# Design review of a nanobody against an S24/S26 peptidase domain

The starting design was a nanobody (VHH) directed at a peptidase S24/S26A/S26B/S26C domain-containing protein from Pseudomonadota. All structures and outcomes here were computed, and none was tested experimentally.

Target: MPLYDVRAAAGHGSMVELEKVVDYLAFKRTWLHRELGASASDLYLIYVSGESMEPTLRAGDVILIDRRAAADVPHDGIYVMRMDSSLLVKRLQRLPGRRVKVSSDNQAYQPFELALDNGADDLAIIGRVVWTGRRV

Starting design: QVQLQESGGGLVQAGGSLRLSCAASGITGDYLYMAWYRQTPGKQRERIAIIYSSGNINYVDSVKGRFTISRDDAKNTMYLQMNSLIPEDTAVYYCNLGLRRGLDVRRFWGRGTQVTVSS

In silico complex, binder last:
């Protein structure tokens, strides 16, 4: 699976339109199916940048993102989302009225709420984080 | 650019059927999903059906068994077959397209089509 460096794409300009493959990681197809219920085409593999999800995720961690969640937040969990031109990794909790509570596991960051179904292009759910790997 | 054109809305009696269409043009990227939303006055827009590029399909409980989403890949057109319509199905129905643009997902909306179910 191709590993993307979002840090390089999300520098000044904060756009995620650039797609730069910086490495590849191999996963068994049967493992992806059994453990994640997914095919490789459903998944993205990126580096984590920033500190907002510490201690759960650290900068340099590798995460698998399930793109099948790109339209909605079907479950509470950790998601990658775009806010304006910035890519964020956040914990989302479903609230009544198709709203979500957006929080960071790093307590230095304040939580906030969003509505998921506005027609504006200032918010997109990119996918759900379903796996992480870390060099220790 | 990306354009979505809905058709097939209108007035129908309760128990009747309608078929909505959404023709997509100007697609420049990887298709991820197409979806149908609906909105009644004073309420939030609700996603009622979605079809992913994988072929996976999901419905909201209120339409399961009555509505069927499908896609004609050759025509870049999505359909919503609505059977056993009830007055509560009265709404503006919107087509929604999700495209992959690199690592981002860009969403596009149709203008909506009115469906009115009379009792």
């Amino acid at each position: 699976m191709p590993l993307y460096d979002v840090r390089a794409a999300a520098g000044h300009g904060s756009m995620v339109e650039l797609e730069k493959v910086v490495d590849y990681l191999a996963f068994k197809r049967t493992w992806l199916h059994r453990e994640l219920g997914a095919s490789a085409s459903d998944l993205y593999l990126i580096y984590v940048s920033g500190e907002s999800m510490e201690p759960t995720l650290r900068a340099g961690d590798v995460i698998l993102i399930d793109r099948r969640a790109a339209a909605d937040v079907p479950h509470d969990g950790i998601y990658v989302m775009r806010m304006d031109s910035s890519l964020l990794v956040k914990r989302l909790q479903r609230l009544p009225g198709r709203r979500v509570k957006v929080s960071s596991d790093n307590q230095a960051y304040q939580p906030f709420e969003l509505a998921l179904d506005n027609g504006a292009d200032d918010l997109a759910i990119i996918g759900r984080v379903v796996w992480t790997g870390r060099r220790v | 650019q990306v354009q979505l054109q809905e058709s097939g809305g209108g007035l129908v009696q309760a128990g009747g059927s309608l078929r909505l269409s959404c023709a997509a043009s100007g697609i420049t990227g990887d298709y991820l999903y197409m979806a149908w939303y609906r909105q009644t006055p004073g309420k939030q827009r609700e996603r009622i059906a979605i079809i992913y590029s994988s072929g996976n399909i999901n419905y909201v409980d209120s339409v399961k068994g009555r509505f069927t989403i499908s896609r004609d890949d050759a025509k870049n057109t999505m359909y919503l077959q609505m059977n056993s319509l009830i007055p509560e199905d009265t709404a503006v129905y919107y087509c929604n397209l999700g495209l992959r643009r690199g690592l981002d997902v860009r969403r596009f909306w149709g203008r909506g089509t009115q469906v009115t179910v009379s009792s």

Numbering runs sequentially along each chain, without an antibody scheme.

The binder sat mainly on its CDR3. Its Arg100 lay against target Arg67, Leu103 against Val6, Tyr44 and Ile46, and Val105 against Ala70 and Ile126. Binder Asp104 and Arg106 formed salt bridges with target Arg82 and Asp121, while Arg107 hydrogen-bonded to the Leu123 backbone. CDR1, CDR2 and framework residues met the target's Arg68–Asp72 loop.

Each trial was compared with the parent, the best design up to that point.

## Trial 1: serine in place of Asn56

Serine in place of Asn56, in CDR2, ranked better and was kept. Asparagine had only grazed target Arg68, and serine made no lasting contact. The benefit may have been indirect, since binder Ser54 gained a hydrogen bond to target Asp42, and Tyr37 another to the Ala71 backbone.

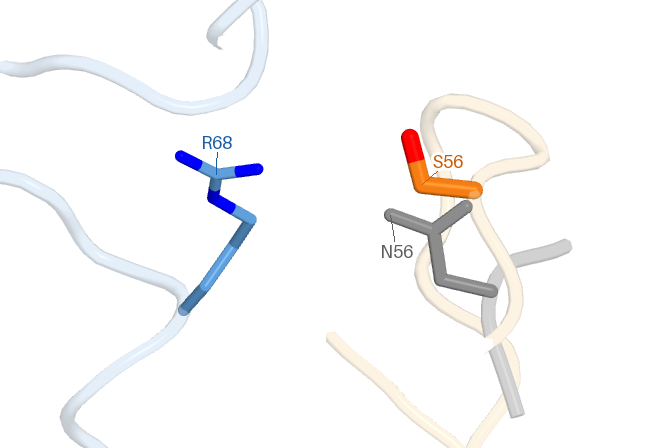
Serine (orange, new) in place of Asn56 (gray, old), with target Arg68 (blue). Throughout, dashed lines are the polar contacts of just the one model drawn; a bond that most other predictions lack is treated as absent in the text.

## Trial 2: arginine in place of Gly102

With arginine in place of Gly102, in CDR3, predicted affinity was lower. Arginine preserved the backbone hydrogen bond to target Arg67, added one to the Glu17 backbone and rested against Glu19. These gains did not explain the decline, though extra positive charge near Arg67 may have been costly. Glycine stayed.

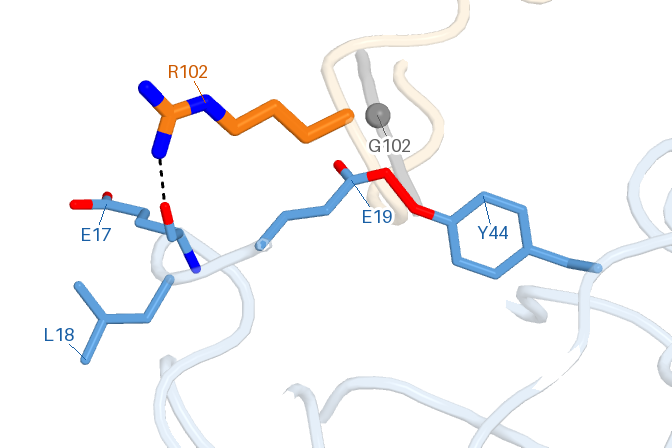
Arginine in place of Gly102, with target Glu17, Leu18, Glu19 and Tyr44.

## Trial 3: glutamate in place of Tyr52

Glutamate in place of Tyr52, in CDR2, was expected to enhance affinity and entered the parent. Tyrosine had leaned on target Arg68, whereas glutamate found no stable partner. Binder Arg100 regained contact with target Arg67 and hydrogen-bonded to its backbone, suggesting that removing the ring let CDR3 settle differently.

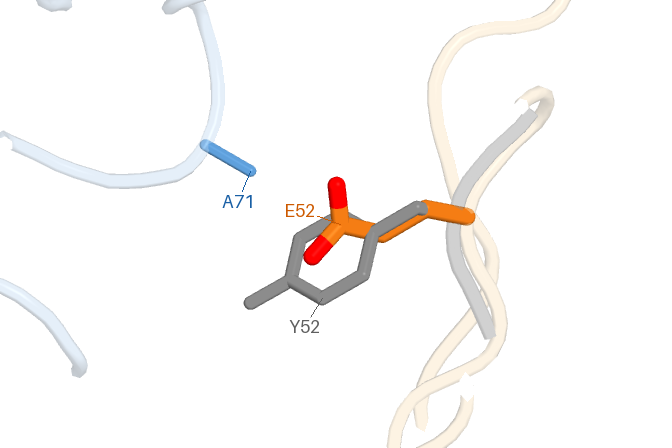
Glutamate in place of Tyr52, with target Ala71 and the old binder laid onto the new pose.

## Trial 4: alanine in place of Arg106

Alanine in place of Arg106, in CDR3, ranked far worse and was dropped. The salt bridge to target Asp121 vanished, as did neighbouring Arg107's backbone hydrogen bond to that residue. The charge pair apparently outweighed any repulsion between Arg106 and target Arg82.

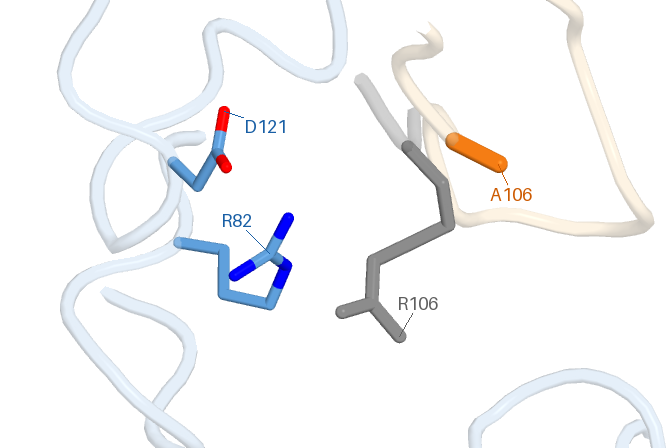
Alanine in place of Arg106, with target Arg82 and Asp121.

## Trial 5: glutamine in place of Gly102, isoleucine in place of Leu103

Glutamine in place of Gly102 and isoleucine in place of Leu103 left predicted affinity about level, and neither was kept. Glutamine made a backbone hydrogen bond to target Tyr44, which glycine had only brushed. Isoleucine still met Tyr44 but exchanged Ile126 for Tyr4 and Glu19, seemingly an even trade.

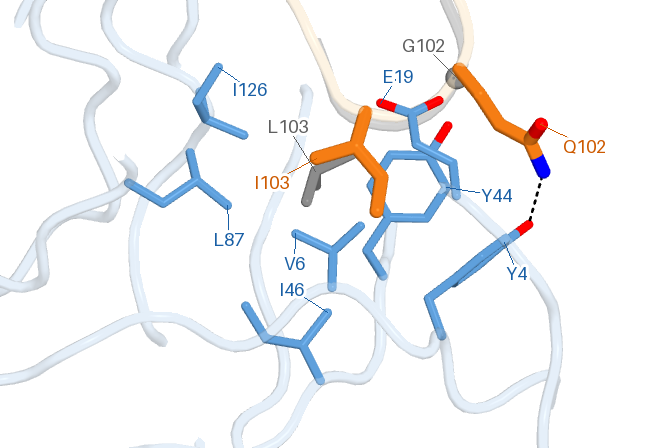
Glutamine in place of Gly102 and isoleucine in place of Leu103, with target Tyr4, Glu19, Tyr44 and Ile126.

## Trial 6: leucine in place of Arg100, asparagine in place of Arg101

Leucine in place of Arg100, together with asparagine in place of Arg101, ranked far worse and was discarded. No reliable binding pose emerged. Arg100 had hydrogen-bonded to the backbones of target Arg67 and Ile126, while Arg101 had only skimmed Val16. That made Arg100 the likelier loss, although the pair could not establish it.

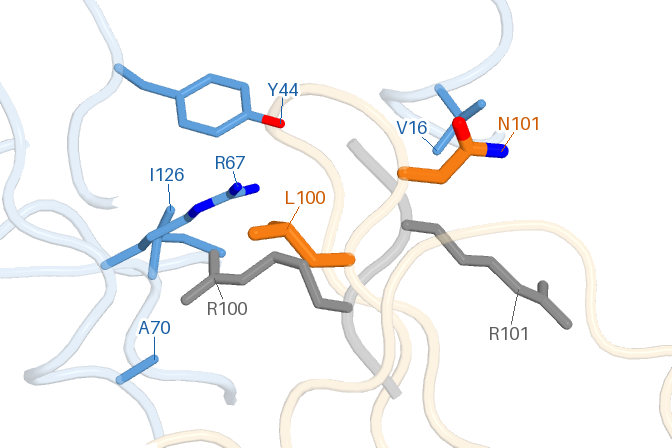
Leucine in place of Arg100 and asparagine in place of Arg101, with target Val16, Arg67 and Ile126.

## Trial 7: phenylalanine in place of Arg100

Phenylalanine in place of Arg100 was expected to reduce affinity sharply, and arginine stayed. This mutation alone left the pose uncertain. A phenyl ring cannot donate hydrogen bonds to backbone carbonyls, and those bonds probably mattered more than relieving the like-charge pairing with target Arg67.

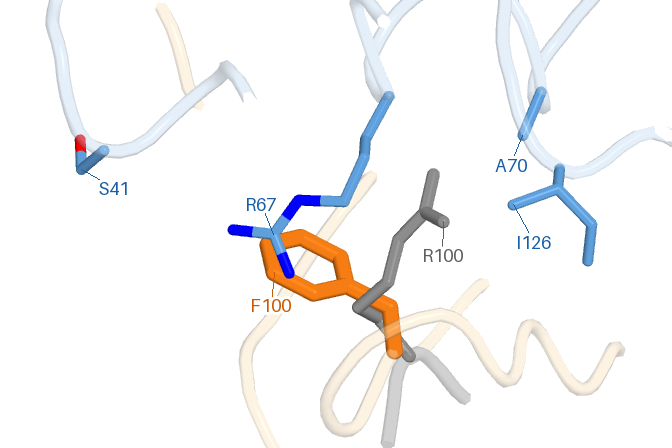
Phenylalanine in place of Arg100, with target Arg67, Ala70 and Ile126.

## Trial 8: glutamate in place of Arg101

Glutamate in place of Arg101 ranked about the same and was not adopted. Both side chains hardly reached target Val16, which probably explained why this CDR3 position tolerated a charge reversal.

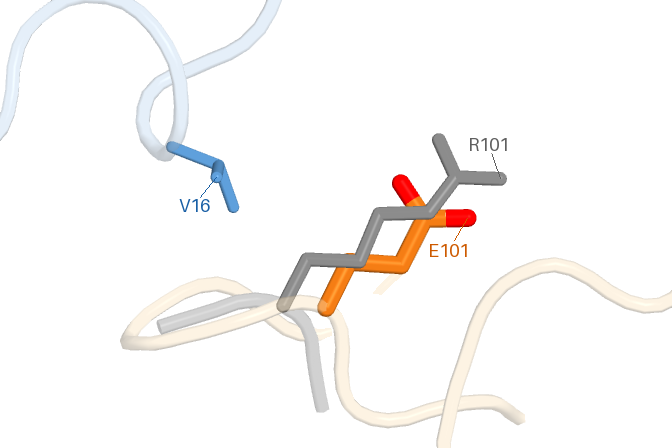
Glutamate in place of Arg101, with target Val16.

## Trial 9: isoleucine in place of Val105, lysine in place of Arg107

Predicted affinity was higher with isoleucine in place of Val105 and lysine in place of Arg107, and both were carried forward. Isoleucine retained valine's contacts with target Ala124 and Ile126 and also reached Ala70. Lysine lay along Gly119–Asp121 and Ala124, keeping hydrogen bonds to Asp121 and Leu123 but losing the one to Ala120. A snugger fit was plausible, but neither mutation could be credited alone.

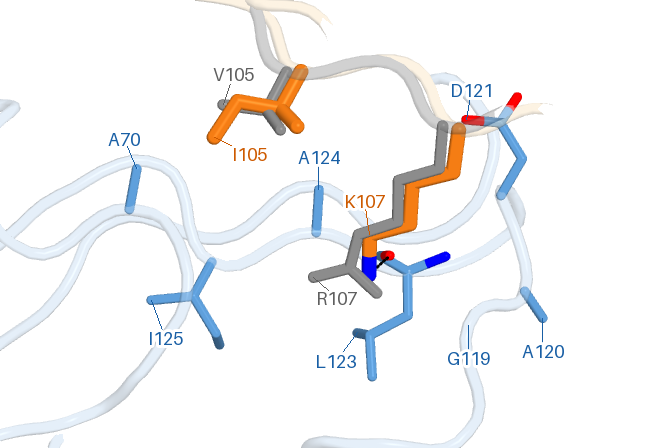
Isoleucine in place of Val105 and lysine in place of Arg107, with target Ala70, Gly119–Asp121, Leu123 and Ala124.

## Trial 10: leucine in place of Ile105

Leucine in place of Ile105 ranked worse, so isoleucine remained. The backbone hydrogen bond to target Arg82 and the Ala124 contact survived, but Ala70 and Ile126 slipped away. Because the two residues are isomers, this suggested a preference for branching close to the backbone.

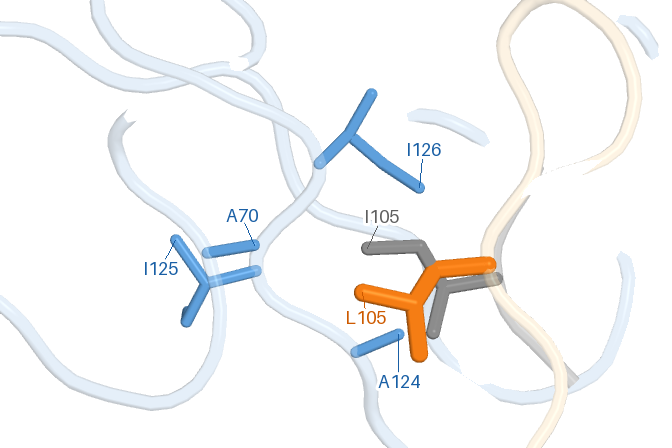
Leucine in place of Ile105, with target Ala70 and Ala124–Ile126.

## Trial 11: leucine in place of Arg100, methionine in place of Ile105

Combining leucine in place of Arg100 with methionine in place of Ile105 gave far lower predicted affinity, and both were dropped. The binder could not be placed with confidence. Losing arginine's hydrogen bond to target Arg67 may have sufficed, leaving methionine's own effect unknown.

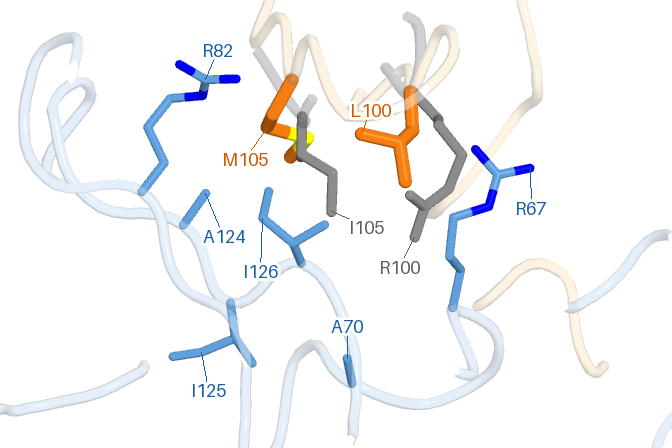
Leucine in place of Arg100 and methionine in place of Ile105, with target Arg67, Ala70, Arg82 and Ile126.

## Trial 12: tryptophan in place of Arg100, phenylalanine in place of Ile105

Tryptophan in place of Arg100 and phenylalanine in place of Ile105 ranked far worse and were set aside. Tryptophan rested on target Arg67 and Ala70 without arginine's hydrogen bond, and phenylalanine kept Ala70 but lost Ala124 and Ile126. Binder Tyr37 also left target Asp117 and Asn118, as though the bulky rings had shifted the interface.

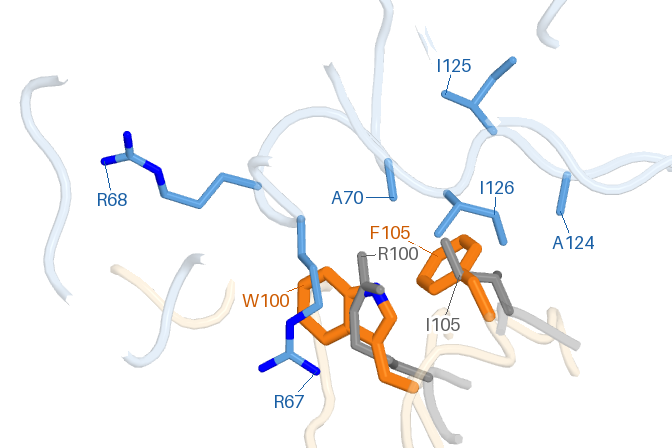
Tryptophan in place of Arg100 and phenylalanine in place of Ile105, with target Arg67, Ala70, Ala124 and Ile126.

## Trial 13: valine in place of Lys107

Valine in place of Lys107 was expected to reduce affinity greatly, and lysine was retained. Only the backbone hydrogen bond to target Asp121 remained. Short and nonpolar, valine presumably could neither span the Gly119–Asp121 loop nor replace lysine's hydrogen bond to the Leu123 backbone.

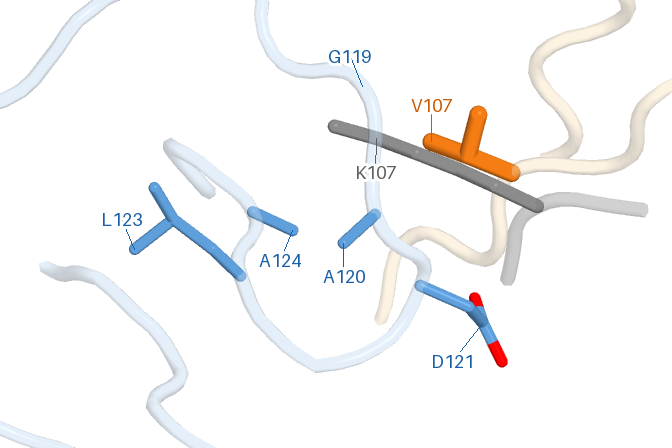
Valine in place of Lys107, with target Gly119–Asp121, Leu123 and Ala124.

## Trial 14: aspartate in place of Leu103

Aspartate in place of Leu103 ranked far worse and was not kept. It yielded no dependable pose. Leucine had nestled against target Tyr44 and Ile126, a hydrophobic surface where burying a carboxylate was probably expensive.

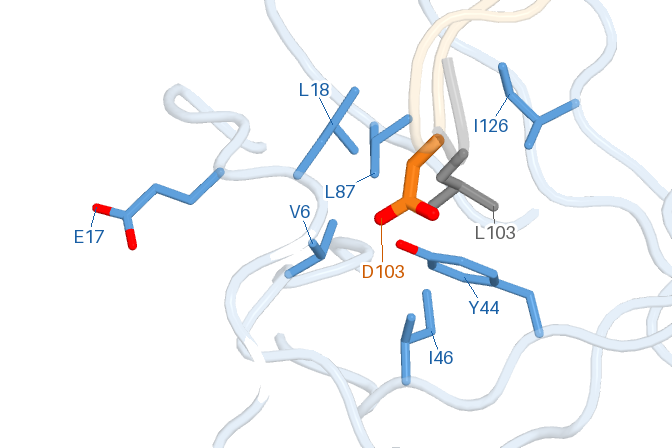
Aspartate in place of Leu103, laid onto the parent's pose, with target Val6, Tyr44, Ile46 and Ile126.

## Trial 15: threonine in place of Tyr33

Threonine in place of Tyr33, in CDR1, lowered predicted affinity, so tyrosine stayed. Both only grazed target Ala71, leaving the result unexplained locally. Binder Lys107 lost its hydrogen bond to target Leu123, hinting that the ring supported the interface indirectly.

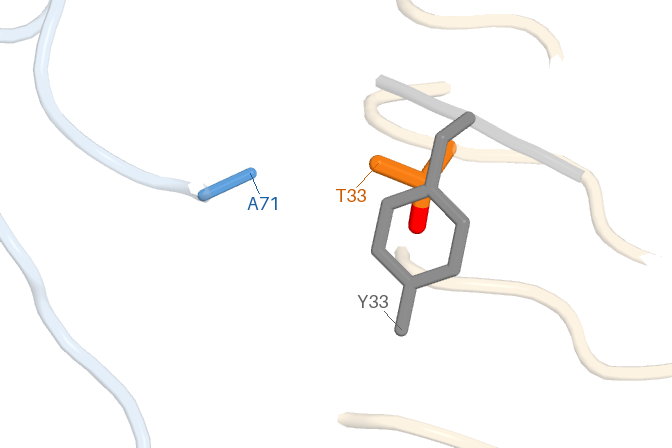
Threonine in place of Tyr33, with target Ala71.

## Trial 16: glutamine in place of Gly102

Glutamine in place of Gly102, this time alone, ranked level with the parent and was not adopted. It made a backbone hydrogen bond to target Arg67, which glycine had scarcely met, while binder Asp104 lost close packing with target Arg82. The position seemed to tolerate a neutral side chain without profiting from it.

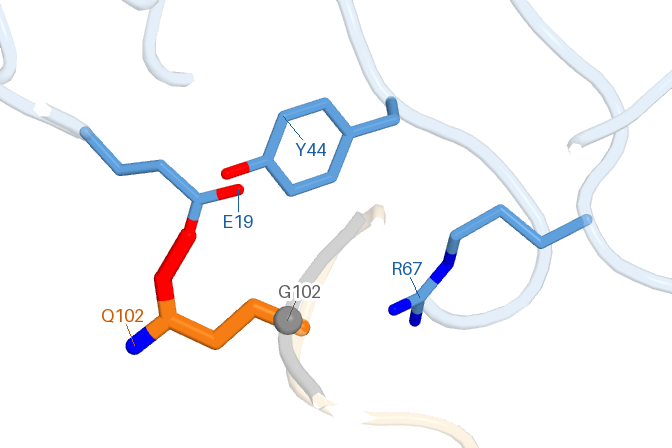
Glutamine in place of Gly102, with target Glu19, Tyr44 and Arg67.

## Trial 17: phenylalanine in place of Leu32, isoleucine in place of Arg101

Phenylalanine in place of Leu32 and isoleucine in place of Arg101 ranked better, and both were kept. Leucine, in CDR1, had only brushed target Ala70, whereas the ring covered Ala69, Ala70 and Ala71. Position 101 remained peripheral. The contacts pointed to phenylalanine, whose flat face suits small nonpolar residues, but it was never tested alone.

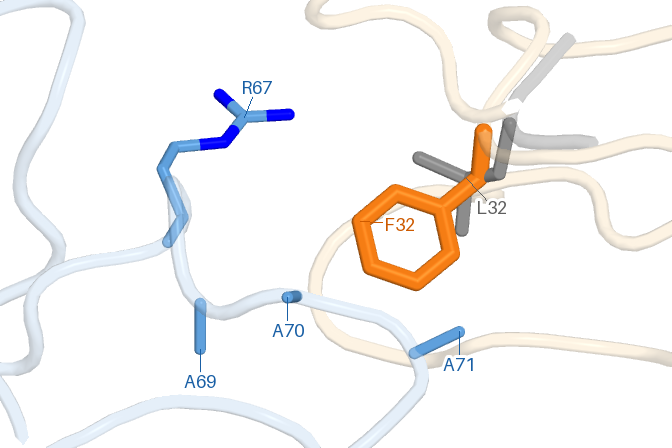
Phenylalanine in place of Leu32, with target Arg67 and Ala69–Ala71.

## The final design and what the target wants

The best design carried Phe32, Glu52, Ser56, Ile101, Ile105 and Lys107. It ranked far better than the start, with a confidently predicted interface.

Final design: QVQLQESGGGLVQAGGSLRLSCAASGITGDYFYMAWYRQTPGKQRERIAIIESSGSINYVDSVKGRFTISRDDAKNTMYLQMNSLIPEDTAVYYCNLGLRIGLDIRKFWGRGTQVTVSS

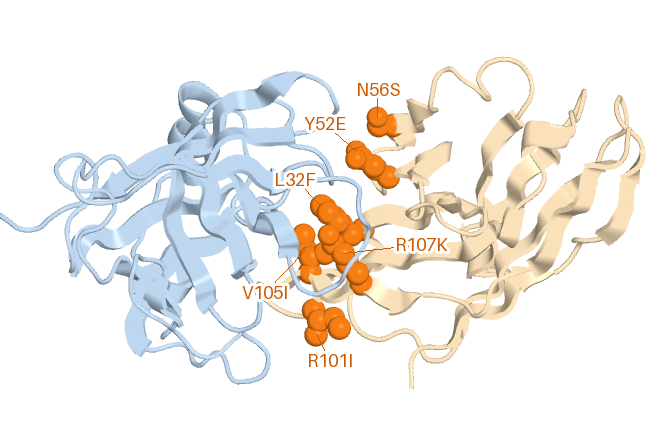
The final complex, with the target pale blue, the binder pale orange and the mutated side chains as orange spheres.

The predictions favored an interface carried by CDR3. They called for arginine at binder position 100, bonding to the backbones of target Arg67 and Ile126, and a hydrophobic residue at 103 against Tyr44 and Ile126. They also favored arginine at 106 to pair with Asp121, and a long basic residue at 107 to reach the Leu123 backbone. Isoleucine beat leucine at 105, although only its backbone bond to Arg82 persisted in the final model. Binder Asp104 and Tyr37 engaged target Arg82 and the Asp117–Gly119 loop, but were never varied.

Outside CDR3, the better designs placed aromatic residues at 32 and 33 beside the target's alanine stretch, with Glu52 and Ser56 in CDR2. Position 101 appeared permissive. The predictions argued against hydrophobic replacements at 100, arginine at 102, aspartate at 103, and short side chains at 33, 106 or 107.